Side-chain swaps in an antibody Fv against cyanophage Pam3 gp18

The target is the cyanophage baseplate Pam3 plug gp18 domain-containing protein.

Target sequence: MSRYSVAVQALPAQTFTARLGKNTVTVELQWMARFEVFRVNILTALDSPLTMGRFLLPNIDLLAGLYPPPSISYGSLVLEGDPATPDNLGIDNVLVWSDE

Starting Fv, numbered sequentially along each chain: VH: EVQLVESGGGLVQPGRSLRLSCTASGFTFSKQVMDWVRQAPGKGLEWVAEIERTPYSGHTEYAESVKGRFTISRDDSKSIVYLQMNSLRTEDTALYYCTRLSYVVTDYEIYEWFDVWGKGTTVTVSS VL: DIQMTQSPSSVSASVGDRVTITCRASQSISDHLNWYQQKPGKAPKLLIYKASTLHSGVPSRFSGSGSGTDFTLTISSLQPEDFASYFCQQSNSLPPTFGGGTKVEME

Modelled complex:
Amino acid sequence: MSRYSVAVQALPAQTFTARLGKNTVTVELQWMARFEVFRVNILTALDSPLTMGRFLLPNIDLLAGLYPPPSISYGSLVLEGDPATPDNLGIDNVLVWSDE
Amino acid sequence: EVQLVESGGGLVQPGRSLRLSCTASGFTFSKQVMDWVRQAPGKGLEWVAEIERTPYSGHTEYAESVKGRFTISRDDSKSIVYLQMNSLRTEDTALYYCTRLSYVVTDYEIYEWFDVWGKGTTVTVSS
Amino acid sequence: DIQMTQSPSSVSASVGDRVTITCRASQSISDHLNWYQQKPGKAPKLLIYKASTLHSGVPSRFSGSGSGTDFTLTISSLQPEDFASYFCQQSNSLPPTFGGGTKVEME
């Protein structure tokens, strides 16, 4: 069982790569000020959409409900702690990957 | 007590202008998206305009029927939203409501509704 | 624009009656459907959002159902304070649009 934090910055927008177990993805975060929530897009290493337009809420698995090819396991990606804002992201909360 | 109070309605001739005001109290006005919705006599409801919360209040949306003629604006220091109505037409005759937009965010979806309404102010456009 | 069609336009009913109002969208709106009550001379008041979720303080005799294009508001046992007009409203796409309303009046 592996579990680690994915580094994020307290910014209203960011794009970064992350390793989710054996898989490398691109993560896009954008603050939606009107609704006070980050929108999340995750793309594969080949720039294909993995999940698009999800909202970054505490204790919700951003990778839930995916139907990957049988040889690929993306694990779980969950924000733990306080609801995320551009001022507290990665400070009062942590984005956590796990294979269970 | 959360309240919205509209004012500035009246009788005007076609082609003239009128400015509606909506004074808000009982909530943090600057954090709320605000809308105007109108109801013609004996008719249903029609959304008119929306203005984003500060600092995004430069983003506005309008019904096609009023675009180019109506302007929504806000003054957060006074907790007032305005509707400037130019080039008025008889079909603009209605009771105008100021509304507050509320929402909830789920995993994939945002659900919106108008949770607070004022009593309305009447605009009559007649020759 | 998404057109919202309500039926019936009016209903005559008595206290204790079950009242059913329907609303149809011109294209799928998923469950992005709200219901409002409006009494004469008053502003609309939210009853239901997300097609079936009762707003805080709304009596349990009100219920909503539907998804896609067809929606229903039901009042299981009409009370004197329920004589009013009812409007559906879609929040799926700009511009938000309302049904034409259903007037529920005393028989």

All structures and binding effects described here are computed predictions, not laboratory measurements.

The first mutant, heavy E52->D/T106->N, is predicted to bind less well than the starting design, which remains the incumbent. Heavy E52, in CDR-H2, lies against target R34 and forms a salt bridge with it, while heavy T106, in CDR-H3, only grazes target F55 and L57. Aspartate keeps the charge but may lack the reach. The mutant cannot be placed reliably on the target, however, and neither swap can be blamed alone.

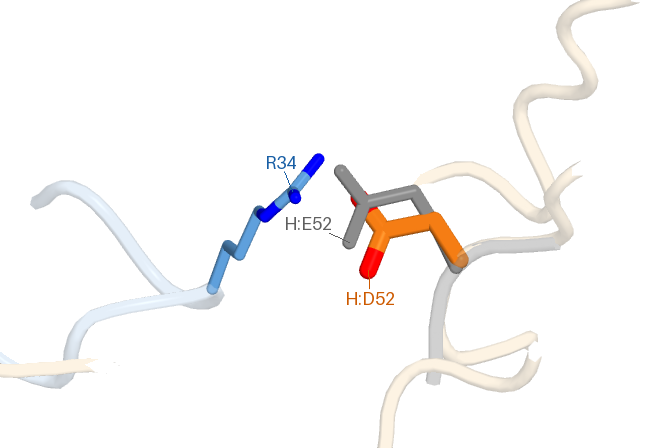
Heavy E52->D is overlaid on the incumbent's pose near target R34, with the old side chain gray, the new one orange and the target's residues blue. Throughout, dashed lines are the polar contacts of just the one model drawn; some don't hold up in repeat predictions, and the text doesn't count them.

With heavy L101->E/Y108->H introduced in CDR-H3, predicted affinity holds steady. Glutamate at heavy 101 merely brushes target R34, as leucine does, and gains no salt bridge. Histidine at heavy 108 keeps a ring against target R54 but loses the tyrosine's hydrogen bond to it. Elsewhere, heavy D107 gains packing against target R54, and heavy Y103 loses its hydrogen bond to target E36. These changes may offset one another, and neither swap is kept.

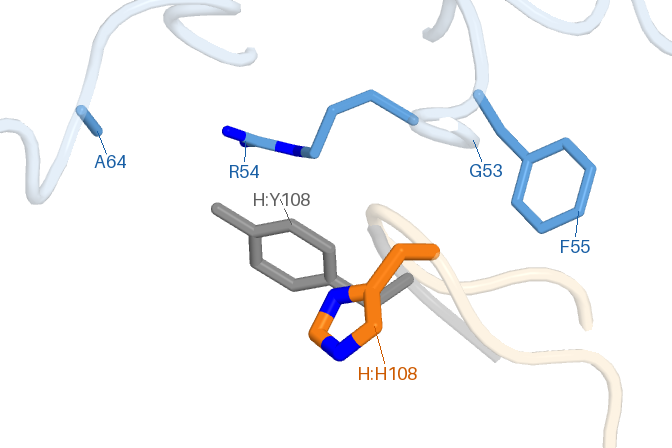
Heavy Y108->H is shown with target G53, R54, F55 and A64.

For heavy V105->L, the computed result is a loss of binding relative to the incumbent. This CDR-H3 valine rests on a hydrophobic patch formed by the target's strand residues V37 and F55. Leucine is also hydrophobic, but it is longer and branches farther from the backbone, so the site probably selects for shape. The mutant has no dependable pose to confirm this, and valine stays.

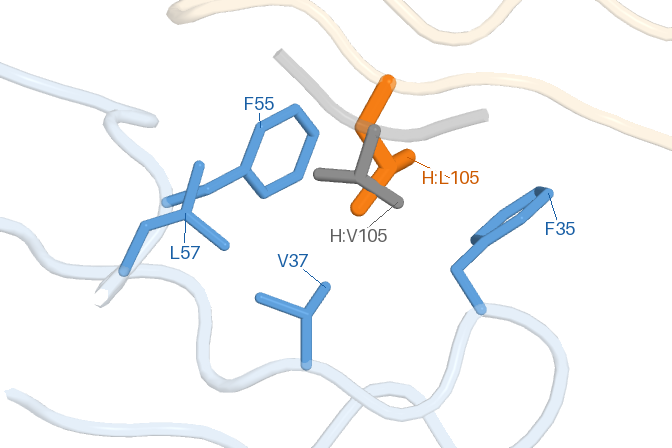
Heavy V105->L is shown with target F35, V37, F55 and L57.

Under heavy R53->E/Y108->D, modelled affinity goes down. In the incumbent, heavy R53 of CDR-H2 lies along target E36, forms a salt bridge with it and hydrogen-bonds to the backbone of target A33. Glutamate would put like charges together there, while aspartate at heavy 108 would remove the ring that covers target R54. Both explanations are inferences, since the mutant's placement is uncertain.

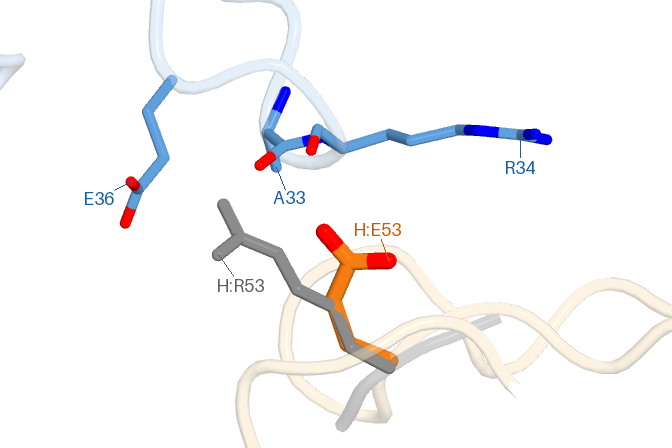
Heavy R53->E is overlaid on the incumbent's pose near target A33, R34 and E36.

Heavy Y108->D/I110->Q seems to diminish predicted affinity. Heavy I110, in CDR-H3, sits against target F35 and F55, an aromatic surface that should suit a polar amide poorly. Aspartate at heavy 108 could in principle pair with target R54 in place of the tyrosine's packing and hydrogen bond, but any such benefit does not rescue the pair. No trustworthy pose emerges, and the incumbent stands.

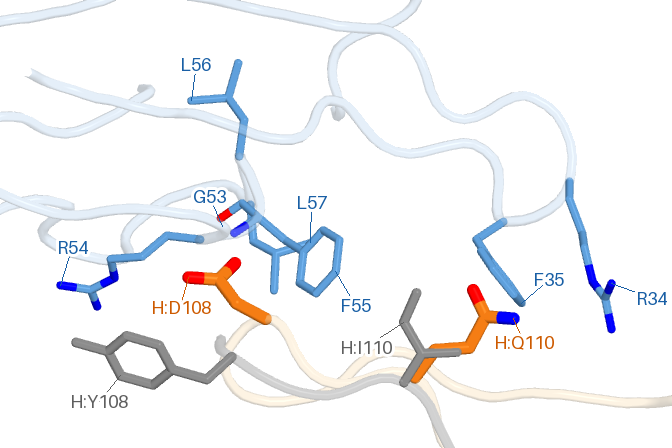
Heavy Y108->D/I110->Q is overlaid on the incumbent's pose near target F35, R54, F55 and their neighbours.

If heavy Y103->F/I110->W were made, binding would be expected to suffer. Heavy Y103, in CDR-H3, leans on target F35 and hydrogen-bonds to that residue's backbone and to target E36. Phenylalanine lacks the hydroxyl for such bonds, and tryptophan may be too bulky for the isoleucine's place beside target F35 and F55. The mutant's own contacts are unresolved, and it is set aside.

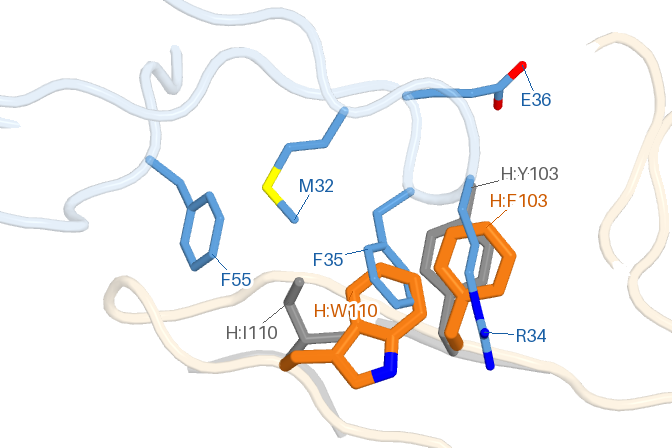
Heavy Y103->F/I110->W is overlaid on the incumbent's pose near target R34, F35, E36 and F55.

Mutant heavy D107->P behaves in the model as a greatly improved binder. The aspartate, in CDR-H3, forms a salt bridge with target R54 and a backbone-to-backbone hydrogen bond with target F55. Proline retains the backbone bond and settles against target L57 and I60. The salt bridge disappears, as does the hydrogen bond from heavy Y108 to target R54. Burying hydrophobic surface is plausibly worth more here than polar contacts that compete with water, and proline may also stiffen the loop. This mutant becomes the incumbent.

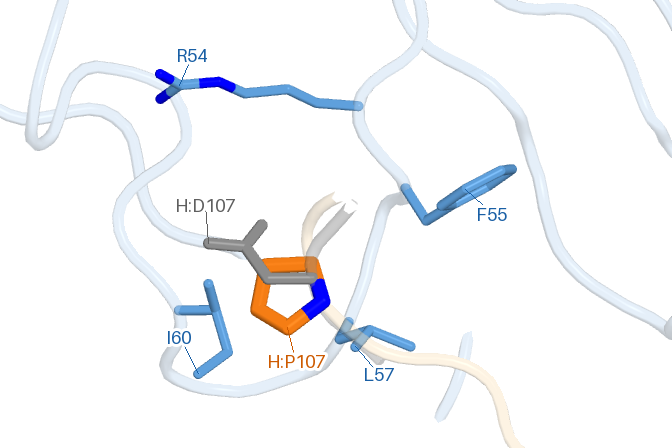
Heavy D107->P is shown with target R54, F55, L57 and I60.

With heavy V33->Y/Y108->L introduced, predicted affinity falls. Heavy V33, in CDR-H1, has only marginal contact with target R34, whereas tyrosine presses against it and hydrogen-bonds to the backbone of target A33 and R34. Leucine at heavy 108 maintains the packing against target R54. However, heavy Y103 loses its bond to the backbone of target F35, and heavy V105 loses the contact it has with target L57 in the incumbent. The local gains may come at the expense of the fit of CDR-H3, and the pair is dropped.

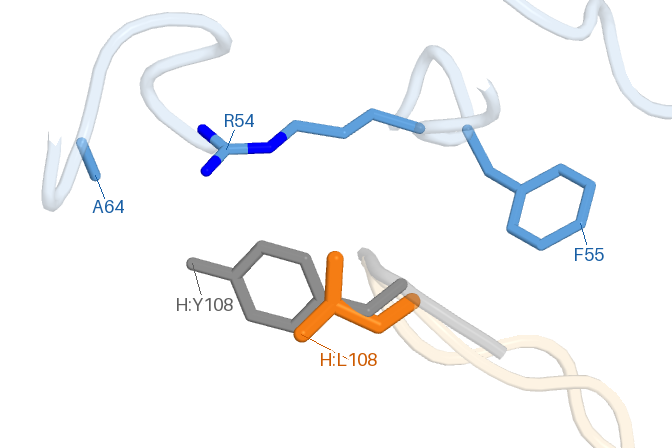
Heavy Y108->L is shown with target R54, F55 and A64.

For heavy V33->Y/E50->Y, the computed result is a large loss of binding. Tyrosine at heavy 33 makes the same contacts as before, and heavy Y103 again loses its backbone bond. At heavy 50, in CDR-H2, a salt bridge to target R34 gives way to a neutral hydrogen bond and packing. The steeper fall suggests that this arginine needs the negative charge, or that the added rings crowd it, although heavy E50->Y is not tested alone.

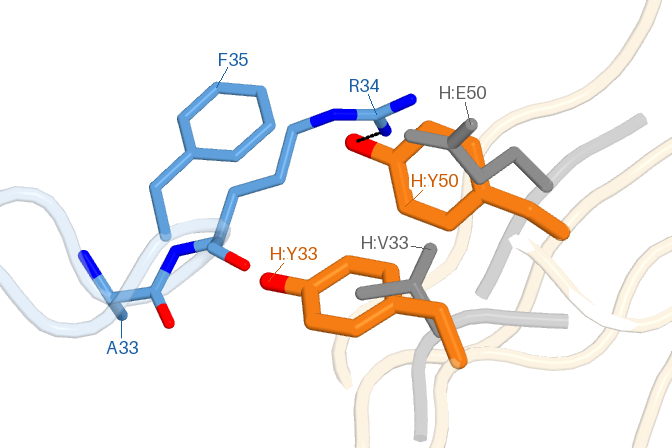
Heavy V33->Y/E50->Y is shown with target A33, R34 and F35.

Under heavy S57->M/V105->M, modelled affinity goes down sharply. Heavy S57, in CDR-H2, scarcely reaches target A33, whereas heavy V105 nestles among target V37, F55 and L57. The mutant has no reliable pose. Together with the earlier leucine result, the loss suggests that longer side chains fit poorly at heavy 105, though the swap at heavy 57 may contribute. Neither is kept.

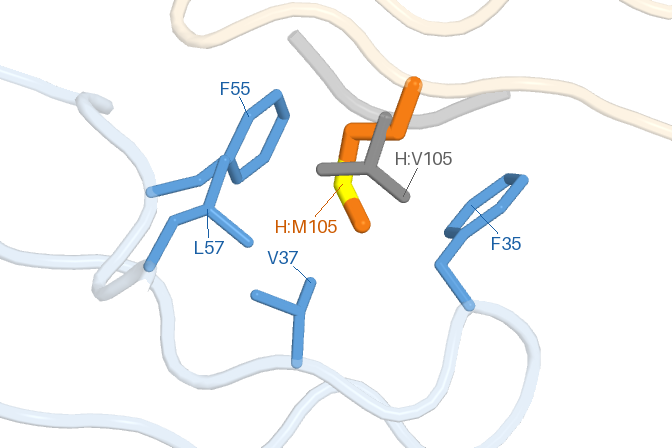
Heavy V105->M is shown with target F35, V37, F55 and L57.

Heavy E109->A/E112->D, both in CDR-H3, seems to enhance predicted affinity. Heavy 109 only skims target F55 with either side chain. Aspartate at heavy 112 preserves the glutamate's salt bridge to target R34 and its packing against target F35, and heavy Y56 gains contact with target D87. Such similar contacts do not readily explain the gain, though a shorter acid might make the same bridge with less flexibility to lose. Both swaps join heavy P107 in the incumbent.

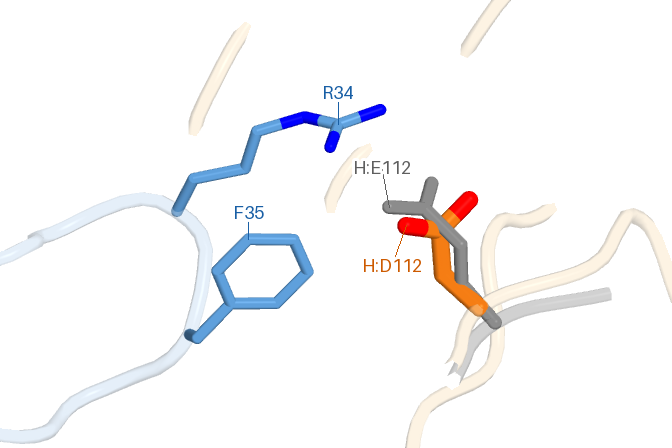
Heavy E112->D is shown with target R34 and F35.

If heavy P55->K/Y108->T were made, binding would be expected to improve. Heavy P55, in CDR-H2, has no consistent target contact, while lysine just reaches target D87 and might add a loose electrostatic attraction. Threonine at heavy 108 exchanges the ring's packing against target R54 for glancing contacts with target G53, R54 and F55. Packing is also lost between heavy V33 and target R34, and between heavy Y56 and target D87. The contacts thus leave the improvement unexplained, but both swaps are carried forward.

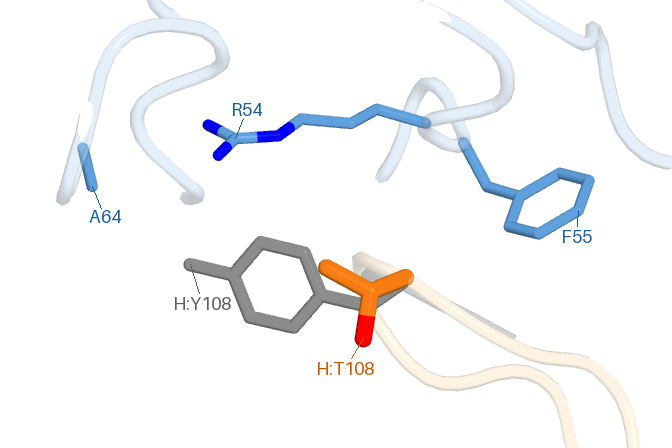
Heavy Y108->T is shown with target R54, F55 and A64.

Mutant heavy R53->W/Y103->F behaves in the model as a severely compromised binder. Heavy R53 hydrogen-bonds to the backbone of target A33 and R34 and holds target E36 through packing and a salt bridge, whereas tryptophan finds no lasting contact. Phenylalanine at heavy 103 still meets target F35 but cannot hydrogen-bond to target E36. Stripping that glutamate of these partners is a likely cause, and renewed packing of heavy V33 against target R34 does not compensate.

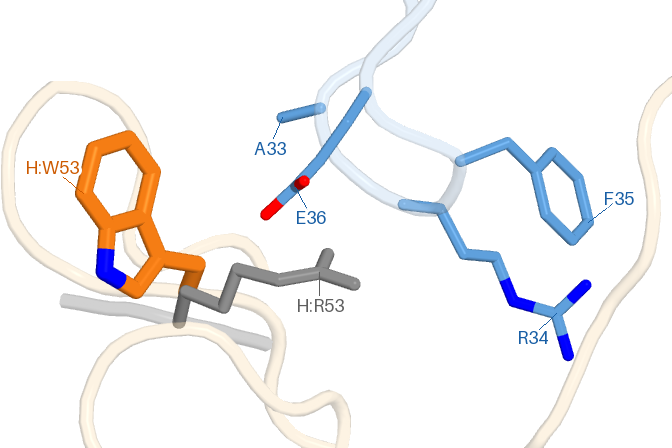
Heavy R53->W is shown with target A33, R34, F35 and E36.

With heavy T106->L introduced, predicted affinity stays about the same. Leucine, like threonine, only grazes target F55 and L57, so its extra hydrophobic surface probably goes unburied. Heavy Y56 gains packing against target D87, as does heavy T108 against target R54, without evident benefit. The incumbent keeps its threonine.

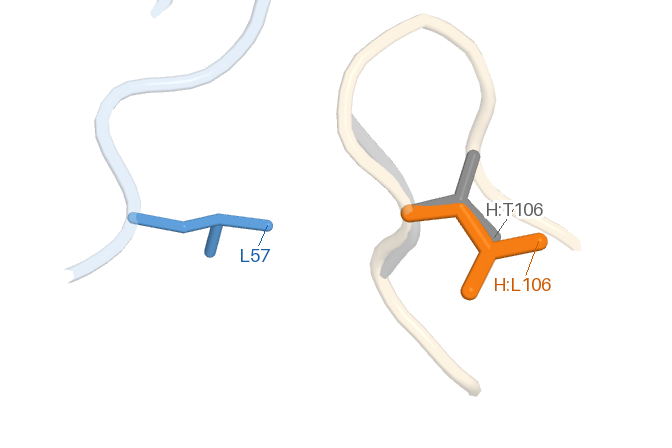
Heavy T106->L is shown with target L57.

For heavy Y56->R/I110->L, the computed result is a large loss of binding relative to the incumbent. Heavy Y56, in CDR-H2, rests against target W31 and P86, and arginine trades this packing for a salt bridge with target D87. Leucine at heavy 110 still contacts target F35 and F55. The lost ring packing is the more visible explanation, but the altered branching at heavy 110 cannot be excluded.

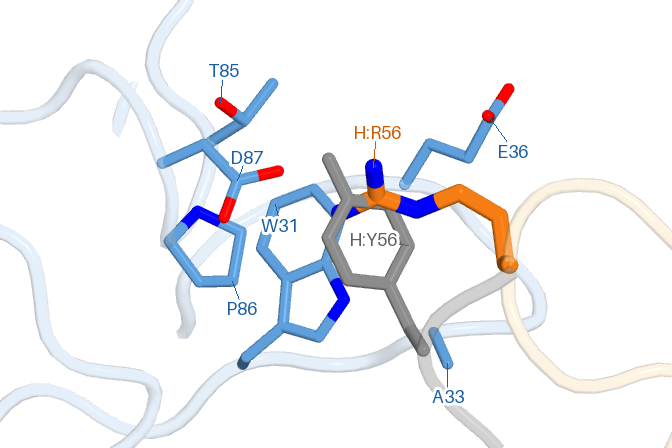
Heavy Y56->R is shown with target W31, T85, P86, D87 and nearby residues.

The best design overall carries heavy P55->K/D107->P/Y108->T/E109->A/E112->D, with the light chain unchanged. It is predicted to bind far better than the start, and its interface is modelled with confidence.

Best design: VH: EVQLVESGGGLVQPGRSLRLSCTASGFTFSKQVMDWVRQAPGKGLEWVAEIERTKYSGHTEYAESVKGRFTISRDDSKSIVYLQMNSLRTEDTALYYCTRLSYVVTPTAIYDWFDVWGKGTTVTVSS VL: DIQMTQSPSSVSASVGDRVTITCRASQSISDHLNWYQQKPGKAPKLLIYKASTLHSGVPSRFSGSGSGTDFTLTISSLQPEDFASYFCQQSNSLPPTFGGGTKVEME

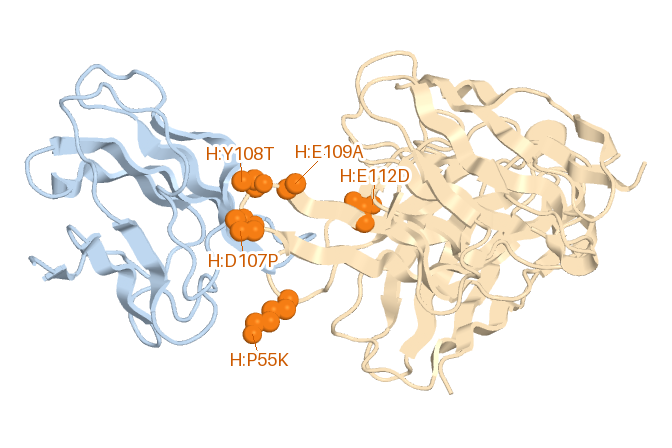
The whole final complex is shown with the target pale blue, the binder pale orange and the side chains that differ from the start as orange spheres.

The predictions favor a binder that complements the charges of target R34 and E36. Target R34 takes salt bridges from acids at heavy 50 and 112, with packing from heavy E52, heavy L101 and light L94. Target E36 is best served by arginine at heavy 53, which also grips the adjoining loop backbone, and by the hydroxyl of tyrosine at heavy 103.

Over the hydrophobic surface of target F35, V37, F55, L57 and I60, they favor compact nonpolar side chains: valine at heavy 105, isoleucine at heavy 110 and proline at heavy 107, the only gain traceable to a single swap. An aromatic ring at heavy 56 suits target W31 and P86. Polar contacts with target R54 appear dispensable, and heavy 106, 108 and 109 allow some variation.

The predictions argue against lengthening heavy 105. Less certainly, because the evidence comes from paired swaps, they also disfavor removing the charge at heavy 50 or 53, shortening heavy 52, placing tyrosine at heavy 33, or replacing heavy Y56, Y103 or I110. On this target, a new hydrogen bond or salt bridge is no assurance of better predicted binding when well-fitted contacts are given up alongside it.